# Designing a nanobody against a DinB family protein

The target is a DinB family protein from a Leptospiraceae bacterium.

Target sequence: MINVILLGHGRLTEYGAKLIADLSEEQMIAEPAPNMNHPAWVFSHLNAYLPIFQQLMKGEAFDDPKDHPFGMQSSPQSDRSIYPSKSEILETYTEGNKAAAELLKSLGVEALQKPVQLERWKTTMPDSGSALGYLMLAHHGTHLGQISAWRRALGLPSV

Starting nanobody, numbered sequentially like the target: QVQLVESGGGLVQAGGSLRLSCTASGRTSGILLMAWFRQAPGKEREFLATVRWKGDATYYMDSVKGRFTISRDKGKNTVYLQMDSLKPEDTAVYYCTALLLKLFRWSYWGQGTQVTVSS

Computed backbone of the complex, before any changes:
Amino acid sequence: MINVILLGHGRLTEYGAKLIADLSEEQMIAEPAPNMNHPAWVFSHLNAYLPIFQQLMKGEAFDDPKDHPFGMQSSPQSDRSIYPSKSEILETYTEGNKAAAELLKSLGVEALQKPVQLERWKTTMPDSGSALGYLMLAHHGTHLGQISAWRRALGLPSV
Amino acid sequence: QVQLVESGGGLVQAGGSLRLSCTASGRTSGILLMAWFRQAPGKEREFLATVRWKGDATYYMDSVKGRFTISRDKGKNTVYLQMDSLKPEDTAVYYCTALLLKLFRWSYWGQGTQVTVSS
Repeated sequence: MINVILLGHGRLTEYGAKLIADLSEEQMIAEPAPNMNHPAWVFSHLNAYLPIFQQLMKGEAFDDPKDHPFGMQSSPQSDRSIYPSKSEILETYTEGNKAAAELLKSLGVEALQKPVQLERWKTTMPDSGSALGYLMLAHHGTHLGQISAWRRALGLPSV
Repeated sequence: QVQLVESGGGLVQAGGSLRLSCTASGRTSGILLMAWFRQAPGKEREFLATVRWKGDATYYMDSVKGRFTISRDKGKNTVYLQMDSLKPEDTAVYYCTALLLKLFRWSYWGQGTQVTVSS
């Protein structure tokens, strides 16, 4: 189980970094179609879960993602200035995902067997393994797929 | 290593206005966003609005959009919440908080300031 998560998450993290590597600051918020999720929002949104990965592995309480300005109730904003710079977003993404993988490897299977401390998740994601598997793989990959499509809509090459 | 102090709370009649202040001290260079939350009696703390620490960009939850305005004073390390058209439902303890870029979560909290809106 651990190796499956680590492989998939590692491949996604490498792919995610490549998806925005060639973008300018202006391109980070480009909308080639109405209401399309743009990279500044997508990667800030993914980064909002990075501290939650650490807290899930340790069985700790964490801030509800609905209360993060780039969390589950947020939407893409046209004002570039609300977002960190591209280099800040990419550094947080790369370092935070690397730290999550290192902690998971260090703790082992016990990290996947913690109770989830957020009440509204307990019926759908009752343990840390279910939450981490969903967030690190499925949620992560879904959002990267949105940026892959966004690149095509903007006329950028595949990575 | 960041200290936050709220002020400006009090008692106000419905329809009235208040302006809250939050002053940050200590190592403030790592702050990405400042925000206001509130907690009504018996309820969970809820996010209201945020502003960039270095800039004017803001974001509001729908529940307060159009009635509350978050702003900052560049020279005083201070963030404000202007609250207009207050309702009894706005009665709560209001908290200031800071989101650090490196942690990417709300990392420091003030002690809170009470706002009471009478009908």

All structures and effects described here come from computational prediction, and none has been measured.

## CDR2 and CDR3 contacts

What does p.Thr58Ser/p.Tyr59Phe/p.Phe104Ile do to the starting nanobody, the first baseline? Thr58 grazes target Ile82 and Tyr59 meets target Gln77. Phe104 packs against target Ser44, Asn47, Ala48, His68 and Phe70, with a backbone hydrogen bond to His68.

Result: This candidate is predicted to be strongly deleterious, and no reliable complex emerges. Losing the broad Phe104 ring is a plausible cause, though three substitutions arrive together.

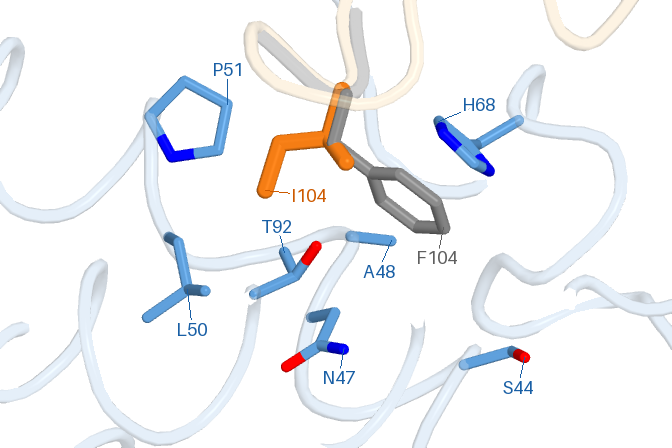
Binder p.Phe104Ile near target Asn47, Ala48 and His68, with the old side chain gray, the new one orange and target residues blue. Here and below, any dashes link polar atoms that lie close in one sampled model; only those that persist from model to model count as bonds in the text.

What about p.Arg52Leu/p.Leu99Trp? Arg52 hydrogen-bonds to the target backbone at Ser81 and Tyr83 and touches Ile82, while Leu99 rests on target His68 and Pro69.

Result: The pair is predicted to be highly deleterious, leaving the pose uncertain. Leucine's side chain cannot donate hydrogen bonds, and tryptophan may be too bulky.

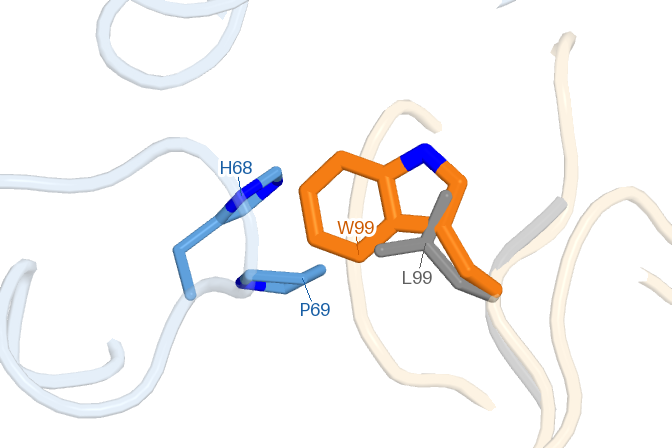
Binder p.Leu99Trp, overlaid on the baseline pose beside target His68 and Pro69.

How does p.Tyr59Gln fare, replacing the ring that lies against target Gln77?

Result: It is predicted to be neutral and is not kept. Gln59 touches target Ile82 instead, suggesting that the ring is dispensable.

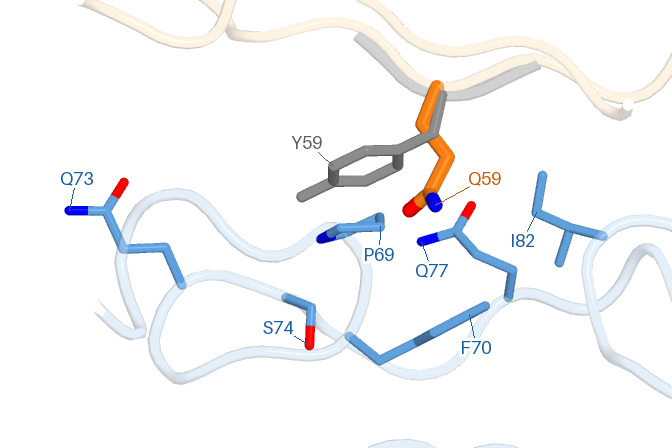
Binder p.Tyr59Gln near target Pro69, Gln77 and Ile82.

What follows from p.Arg52Lys, at the residue bonded to the backbone of target Ser81 and Tyr83?

Result: The substitution is predicted to be beneficial and enters the baseline. Lysine keeps both hydrogen bonds and the Ile82 contact, so the contacts do not explain the gain.

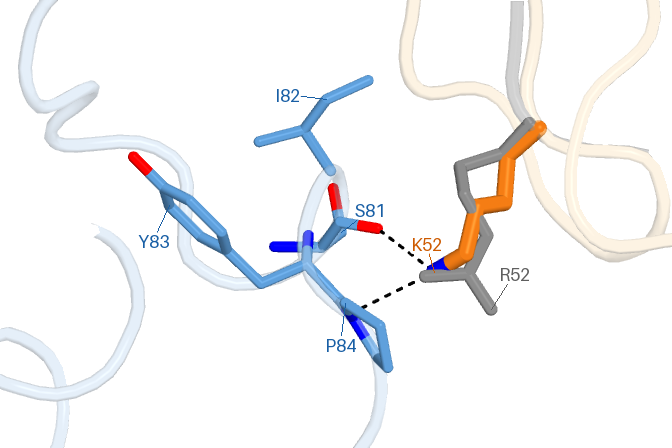
Binder p.Arg52Lys beside target Ser81, Ile82 and Tyr83.

## CDR1 and the target's loops

What happens with p.Leu32Phe/p.Tyr59Gln? Leu32 sits on target Pro84, and Tyr59 now only brushes target Gln77.

Result: Together they are predicted to be beneficial, and both are carried forward. Phe32 covers target Tyr83 and Pro84, binder Phe104 also reaches Pro84, and Gln59 grazes target Pro69, Phe70 and Ile82. Since p.Tyr59Gln alone was neutral earlier, the new ring probably drives the gain, as aromatics pack well against proline.

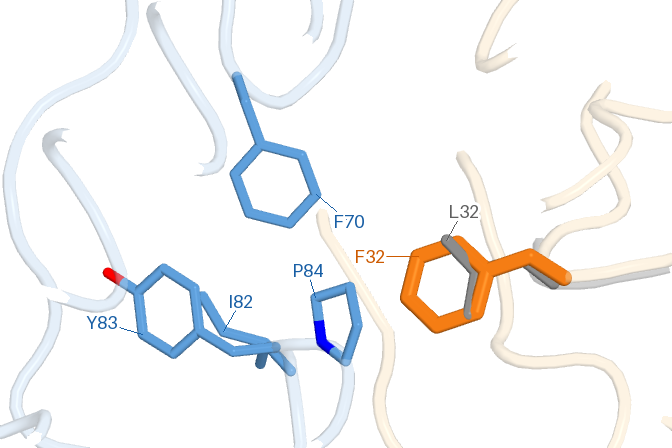
Binder p.Leu32Phe beside target Tyr83 and Pro84.

How does p.Phe32Met compare, given that Phe32 lies on target Tyr83 and Pro84?

Result: Methionine is predicted to be deleterious. It holds Pro84 but trades Tyr83 for target Phe70, and binder Phe104 loses Pro84. A flexible chain seems to suit this surface less well than a flat ring.

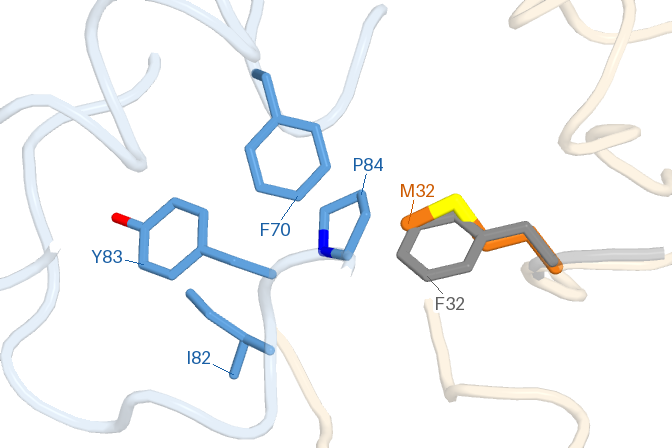
Binder p.Phe32Met near target Phe70, Tyr83 and Pro84.

What is the effect of p.Leu33Trp/p.Ala57Leu/p.Arg105Ile? On the target, Leu33 contacts Pro69, Ala57 contacts Ser81 and Ile82, and Arg105 contacts Pro51.

Result: The trio is predicted to be severely deleterious. The new residues retain those partners except Ser81, and Phe32 gains target Phe70. However, binder Phe37 loses target Asp67, Lys52 loses its bond to target Tyr83, and Phe104 leaves target Pro84. Added bulk may shift the whole interface.

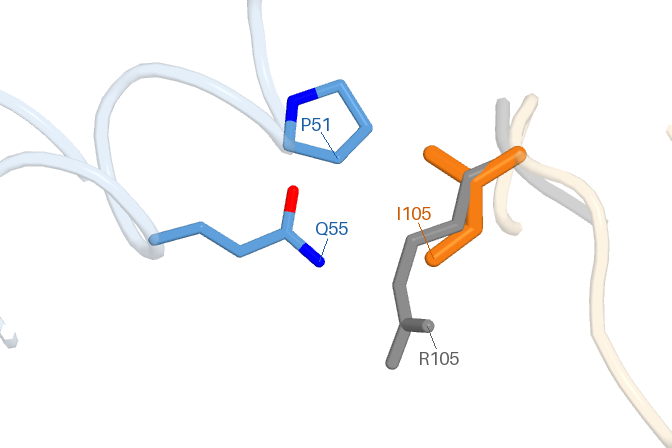
Binder p.Arg105Ile near target Pro51 and Gln55.

## Around binder positions 104 and 50

What comes of p.Gln59Phe/p.Phe104Arg/p.Trp106Tyr? Gln59 skims target Pro69, Phe70 and Ile82, and Phe104 occupies its site by target Ala48 and His68. Trp106 rests on target Pro69 and hydrogen-bonds to the Asp67 backbone.

Result: This combination is predicted to be strongly deleterious and yields no dependable pose. A charge at 104, or losing the indole donor at 106, could be responsible.

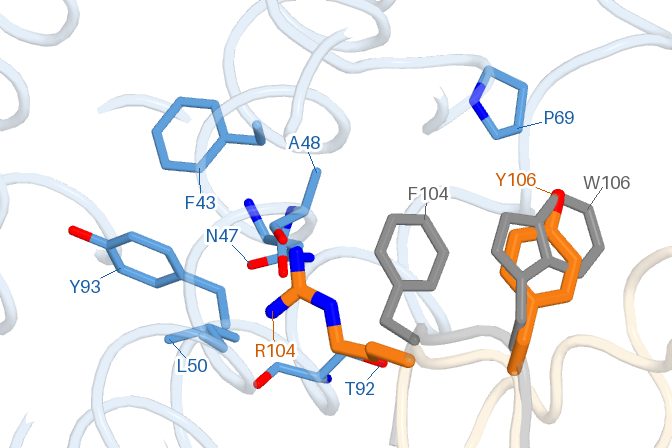
Binder p.Phe104Arg/p.Trp106Tyr, overlaid on the baseline pose near target Asn47, Ala48 and Pro69.

And p.Lys52Ser/p.Phe104Glu? Lys52 bonds to the target backbone at Ser81 and Tyr83, while Phe104 spans target Ser44, Asn47, Ala48, His68, Phe70 and Pro84.

Result: The effect is predicted to be sharply deleterious. Ser52, probably too short for those bonds, only brushes target Ser81 and Ile82. Glu104 meets target Asn47, Pro51 and Thr92 and lacks the His68 bond. Binder Arg105 loses Pro51, although Phe32 picks up target Phe70. Either substitution could account for the decline.

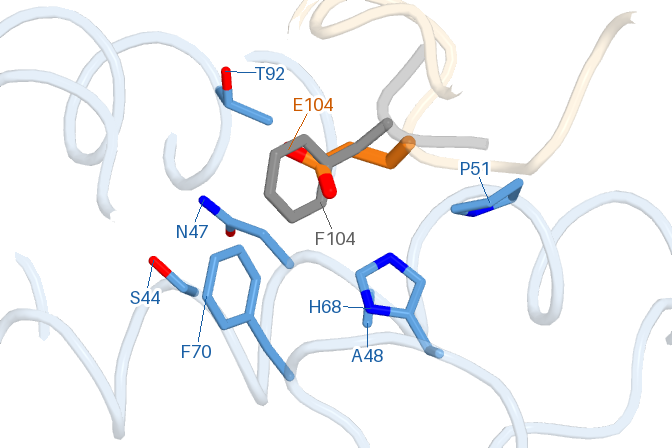
Binder p.Phe104Glu among target Asn47, Pro51, His68 and Thr92.

What does p.Thr50Asn do, where threonine makes only glancing contact with target Pro69?

Result: The exchange is predicted to be neutral, so Thr50 stays. Asparagine touches Pro69 just as lightly, suggesting that little depends on this contact.

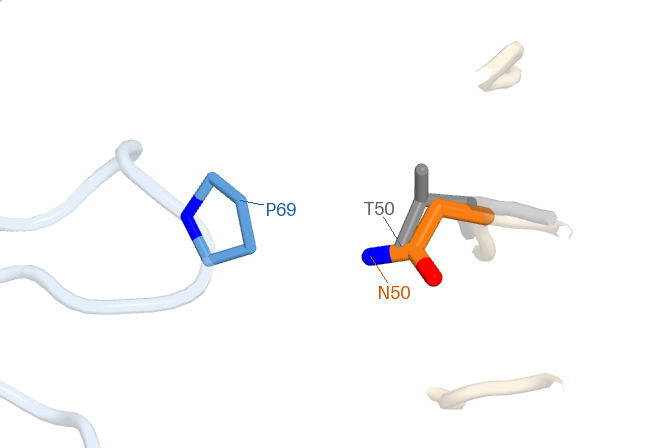
Binder p.Thr50Asn beside target Pro69.

How about p.Phe104Tyr/p.Arg105His, which alters the ring against target Ala48, His68 and Phe70 and its neighbor on target Pro51?

Result: These substitutions are predicted to be very deleterious, with no convincing pose. The site may lack room for a hydroxyl, but the histidine could equally be at fault.

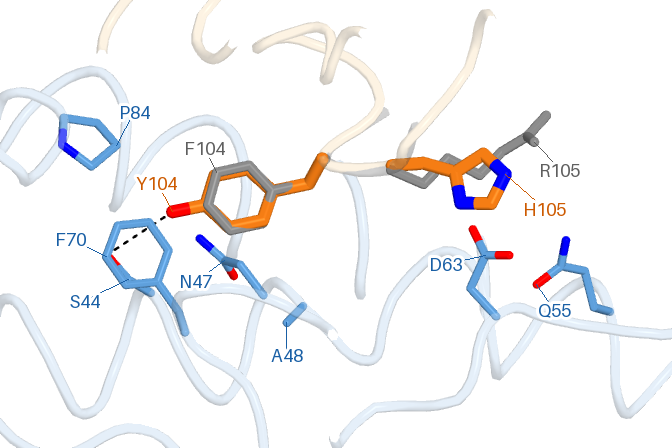
Binder p.Phe104Tyr/p.Arg105His near target Asn47, Ala48, Gln55 and Phe70.

What of p.Leu33Tyr/p.Leu101Phe/p.Phe104Val? Leu33 touches target Pro69, Leu101 touches target Pro84 and Glu88, and Phe104 lies between target Ala48 and His68.

Result: The set is predicted to be strongly deleterious, and its placement is unresolved. Valine may underfill the site at 104, or the new rings may crowd theirs.

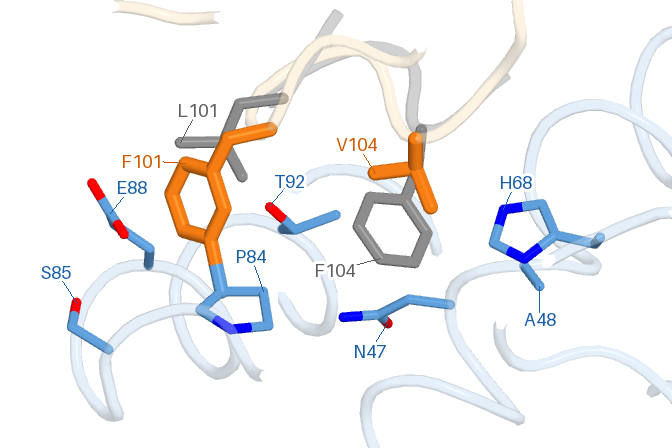
Binder p.Leu101Phe/p.Phe104Val near target Ala48, His68, Pro84 and Glu88.

## The surfaces at target His68, Pro69 and Pro84

What happens when p.Leu99Asn replaces the leucine resting on target His68?

Result: This single substitution is predicted to be severely deleterious, leaving no trustworthy complex. Asparagine is similar in size but polar, so the position probably needs nonpolar packing.

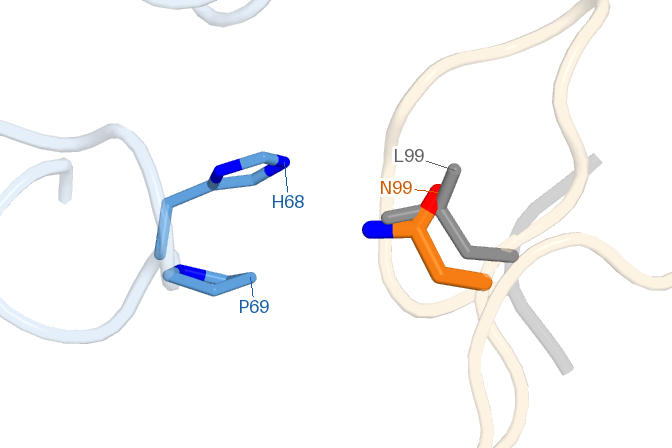
Binder p.Leu99Asn beside target His68 and Pro69.

How does p.Phe32Trp/p.Lys102Arg perform? Phe32 covers target Tyr83 and Pro84, while Lys102 scarcely reaches target Glu91 and Thr92.

Result: The candidate is predicted to be highly deleterious. Trp32 keeps both partners, but Arg102 finds no stable contact, binder Ala57 loses target Ser81, and Phe104 loses Pro84. The larger ring may displace nearby contacts, though its effect is not isolated.

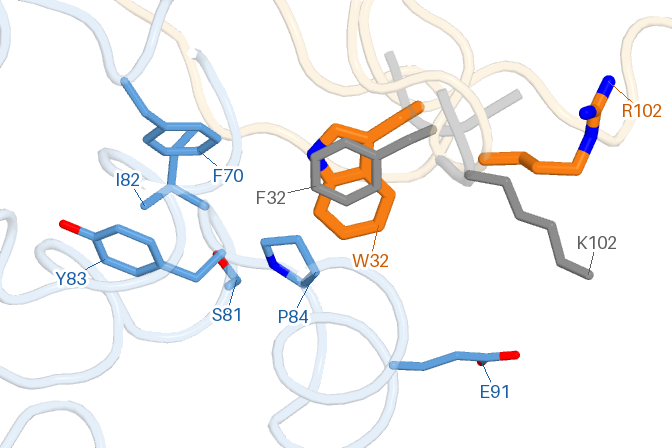
Binder p.Phe32Trp/p.Lys102Arg near target Tyr83, Pro84 and Glu91.

What does p.Phe32Arg do at the same patch of target Tyr83 and Pro84?

Result: Arginine is predicted to be strongly deleterious, and no firm pose is found. A flexible, charged side chain is likely a poor match for these rings.

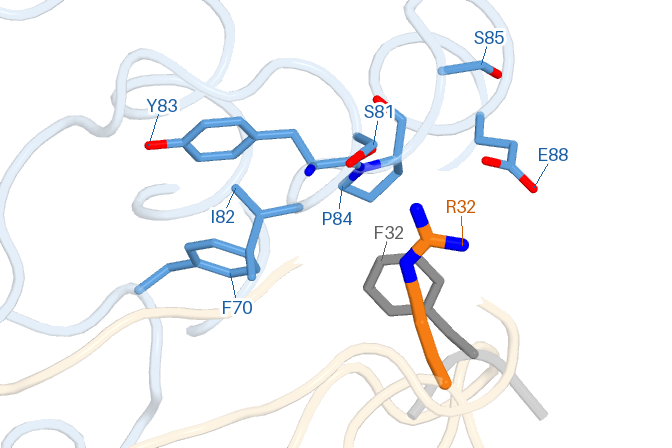
Binder p.Phe32Arg near target Tyr83, Pro84 and Glu88.

What results from p.Leu33Phe/p.Lys52Arg/p.Leu100Pro? Leu33 touches target Pro69, Lys52 bonds to the backbone of target Ser81 and Tyr83, and Leu100 has no lasting target contact.

Result: The combination is predicted to be beneficial and becomes the baseline. Phe33 spans target Pro69, Phe70 and Ile82. Arg52 bonds to Ser81 but not Tyr83 and touches Ile82, while Pro100 makes no steady contact. Binder Thr50 settles on Pro69, and Gln59 bonds to that proline's backbone. Against this, Phe104 loses target Pro84, and binder Glu44 approaches the like-charged target Asp64. Broader packing by Phe33 or a stiffer CDR3 may help, but the contributions cannot be separated.

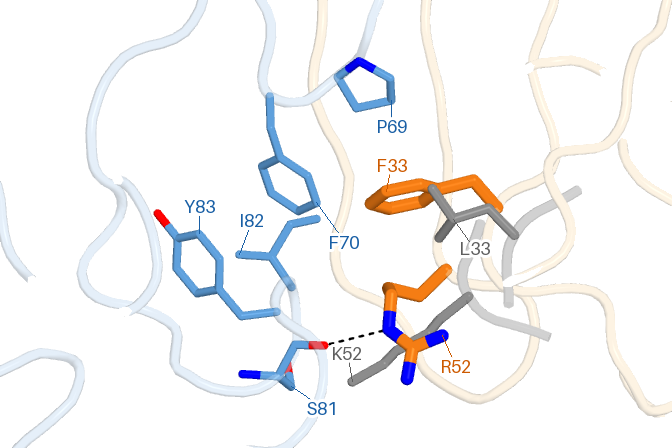
Binder p.Leu33Phe/p.Lys52Arg near target Pro69, Phe70, Ser81 and Ile82.

## The whole interface

Which design is best overall? The last candidate is predicted to be far better than the start and has a confidently modelled interface. Its net substitutions are p.Leu32Phe/p.Leu33Phe/p.Tyr59Gln/p.Leu100Pro.

Final sequence: QVQLVESGGGLVQAGGSLRLSCTASGRTSGIFFMAWFRQAPGKEREFLATVRWKGDATQYMDSVKGRFTISRDKGKNTVYLQMDSLKPEDTAVYYCTALPLKLFRWSYWGQGTQVTVSS

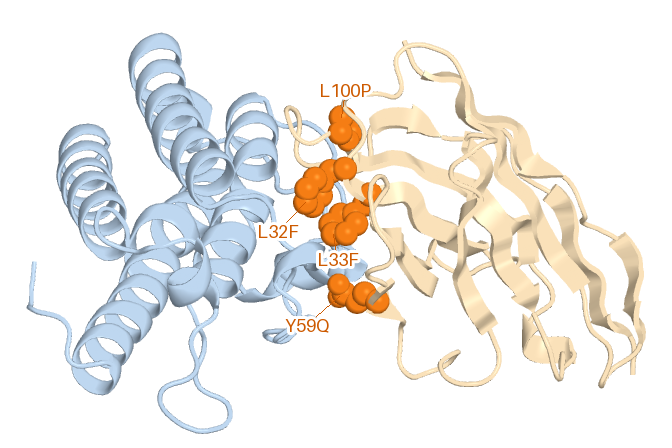
The final complex, with the target pale blue, the binder pale orange and side chains that differ from the start as orange spheres.

What does this target want from a binder? The predictions favor nonpolar packing on its loops, supported by hydrogen bonds to their backbone. On the binder, that means Phe32 on target Tyr83 and Pro84, Leu99 on target His68 and Pro69, and probably Phe33 across target Pro69, Phe70 and Ile82. A long, positively charged donor at 52, lysine or arginine, suits the target backbone at Ser81. Position 59 accepts glutamine, which in the final model bonds to target Pro69 and Gln77.

The predictions also favor keeping Phe104 against target Asn47, Ala48, His68 and Phe70: every candidate replacing it fares far worse, although each carries other substitutions. Binder Trp106, Phe37 and Phe47 meet target Asp67, Leu101 covers target Pro84 and Glu88, and Arg105 rests on target Pro51, but none is tested alone. The clearest things to avoid are asparagine at 99 and arginine or methionine at 32. Tryptophan at 32, 33 or 99, and leucine or serine at 52, are suspect on the weaker evidence of combined substitutions.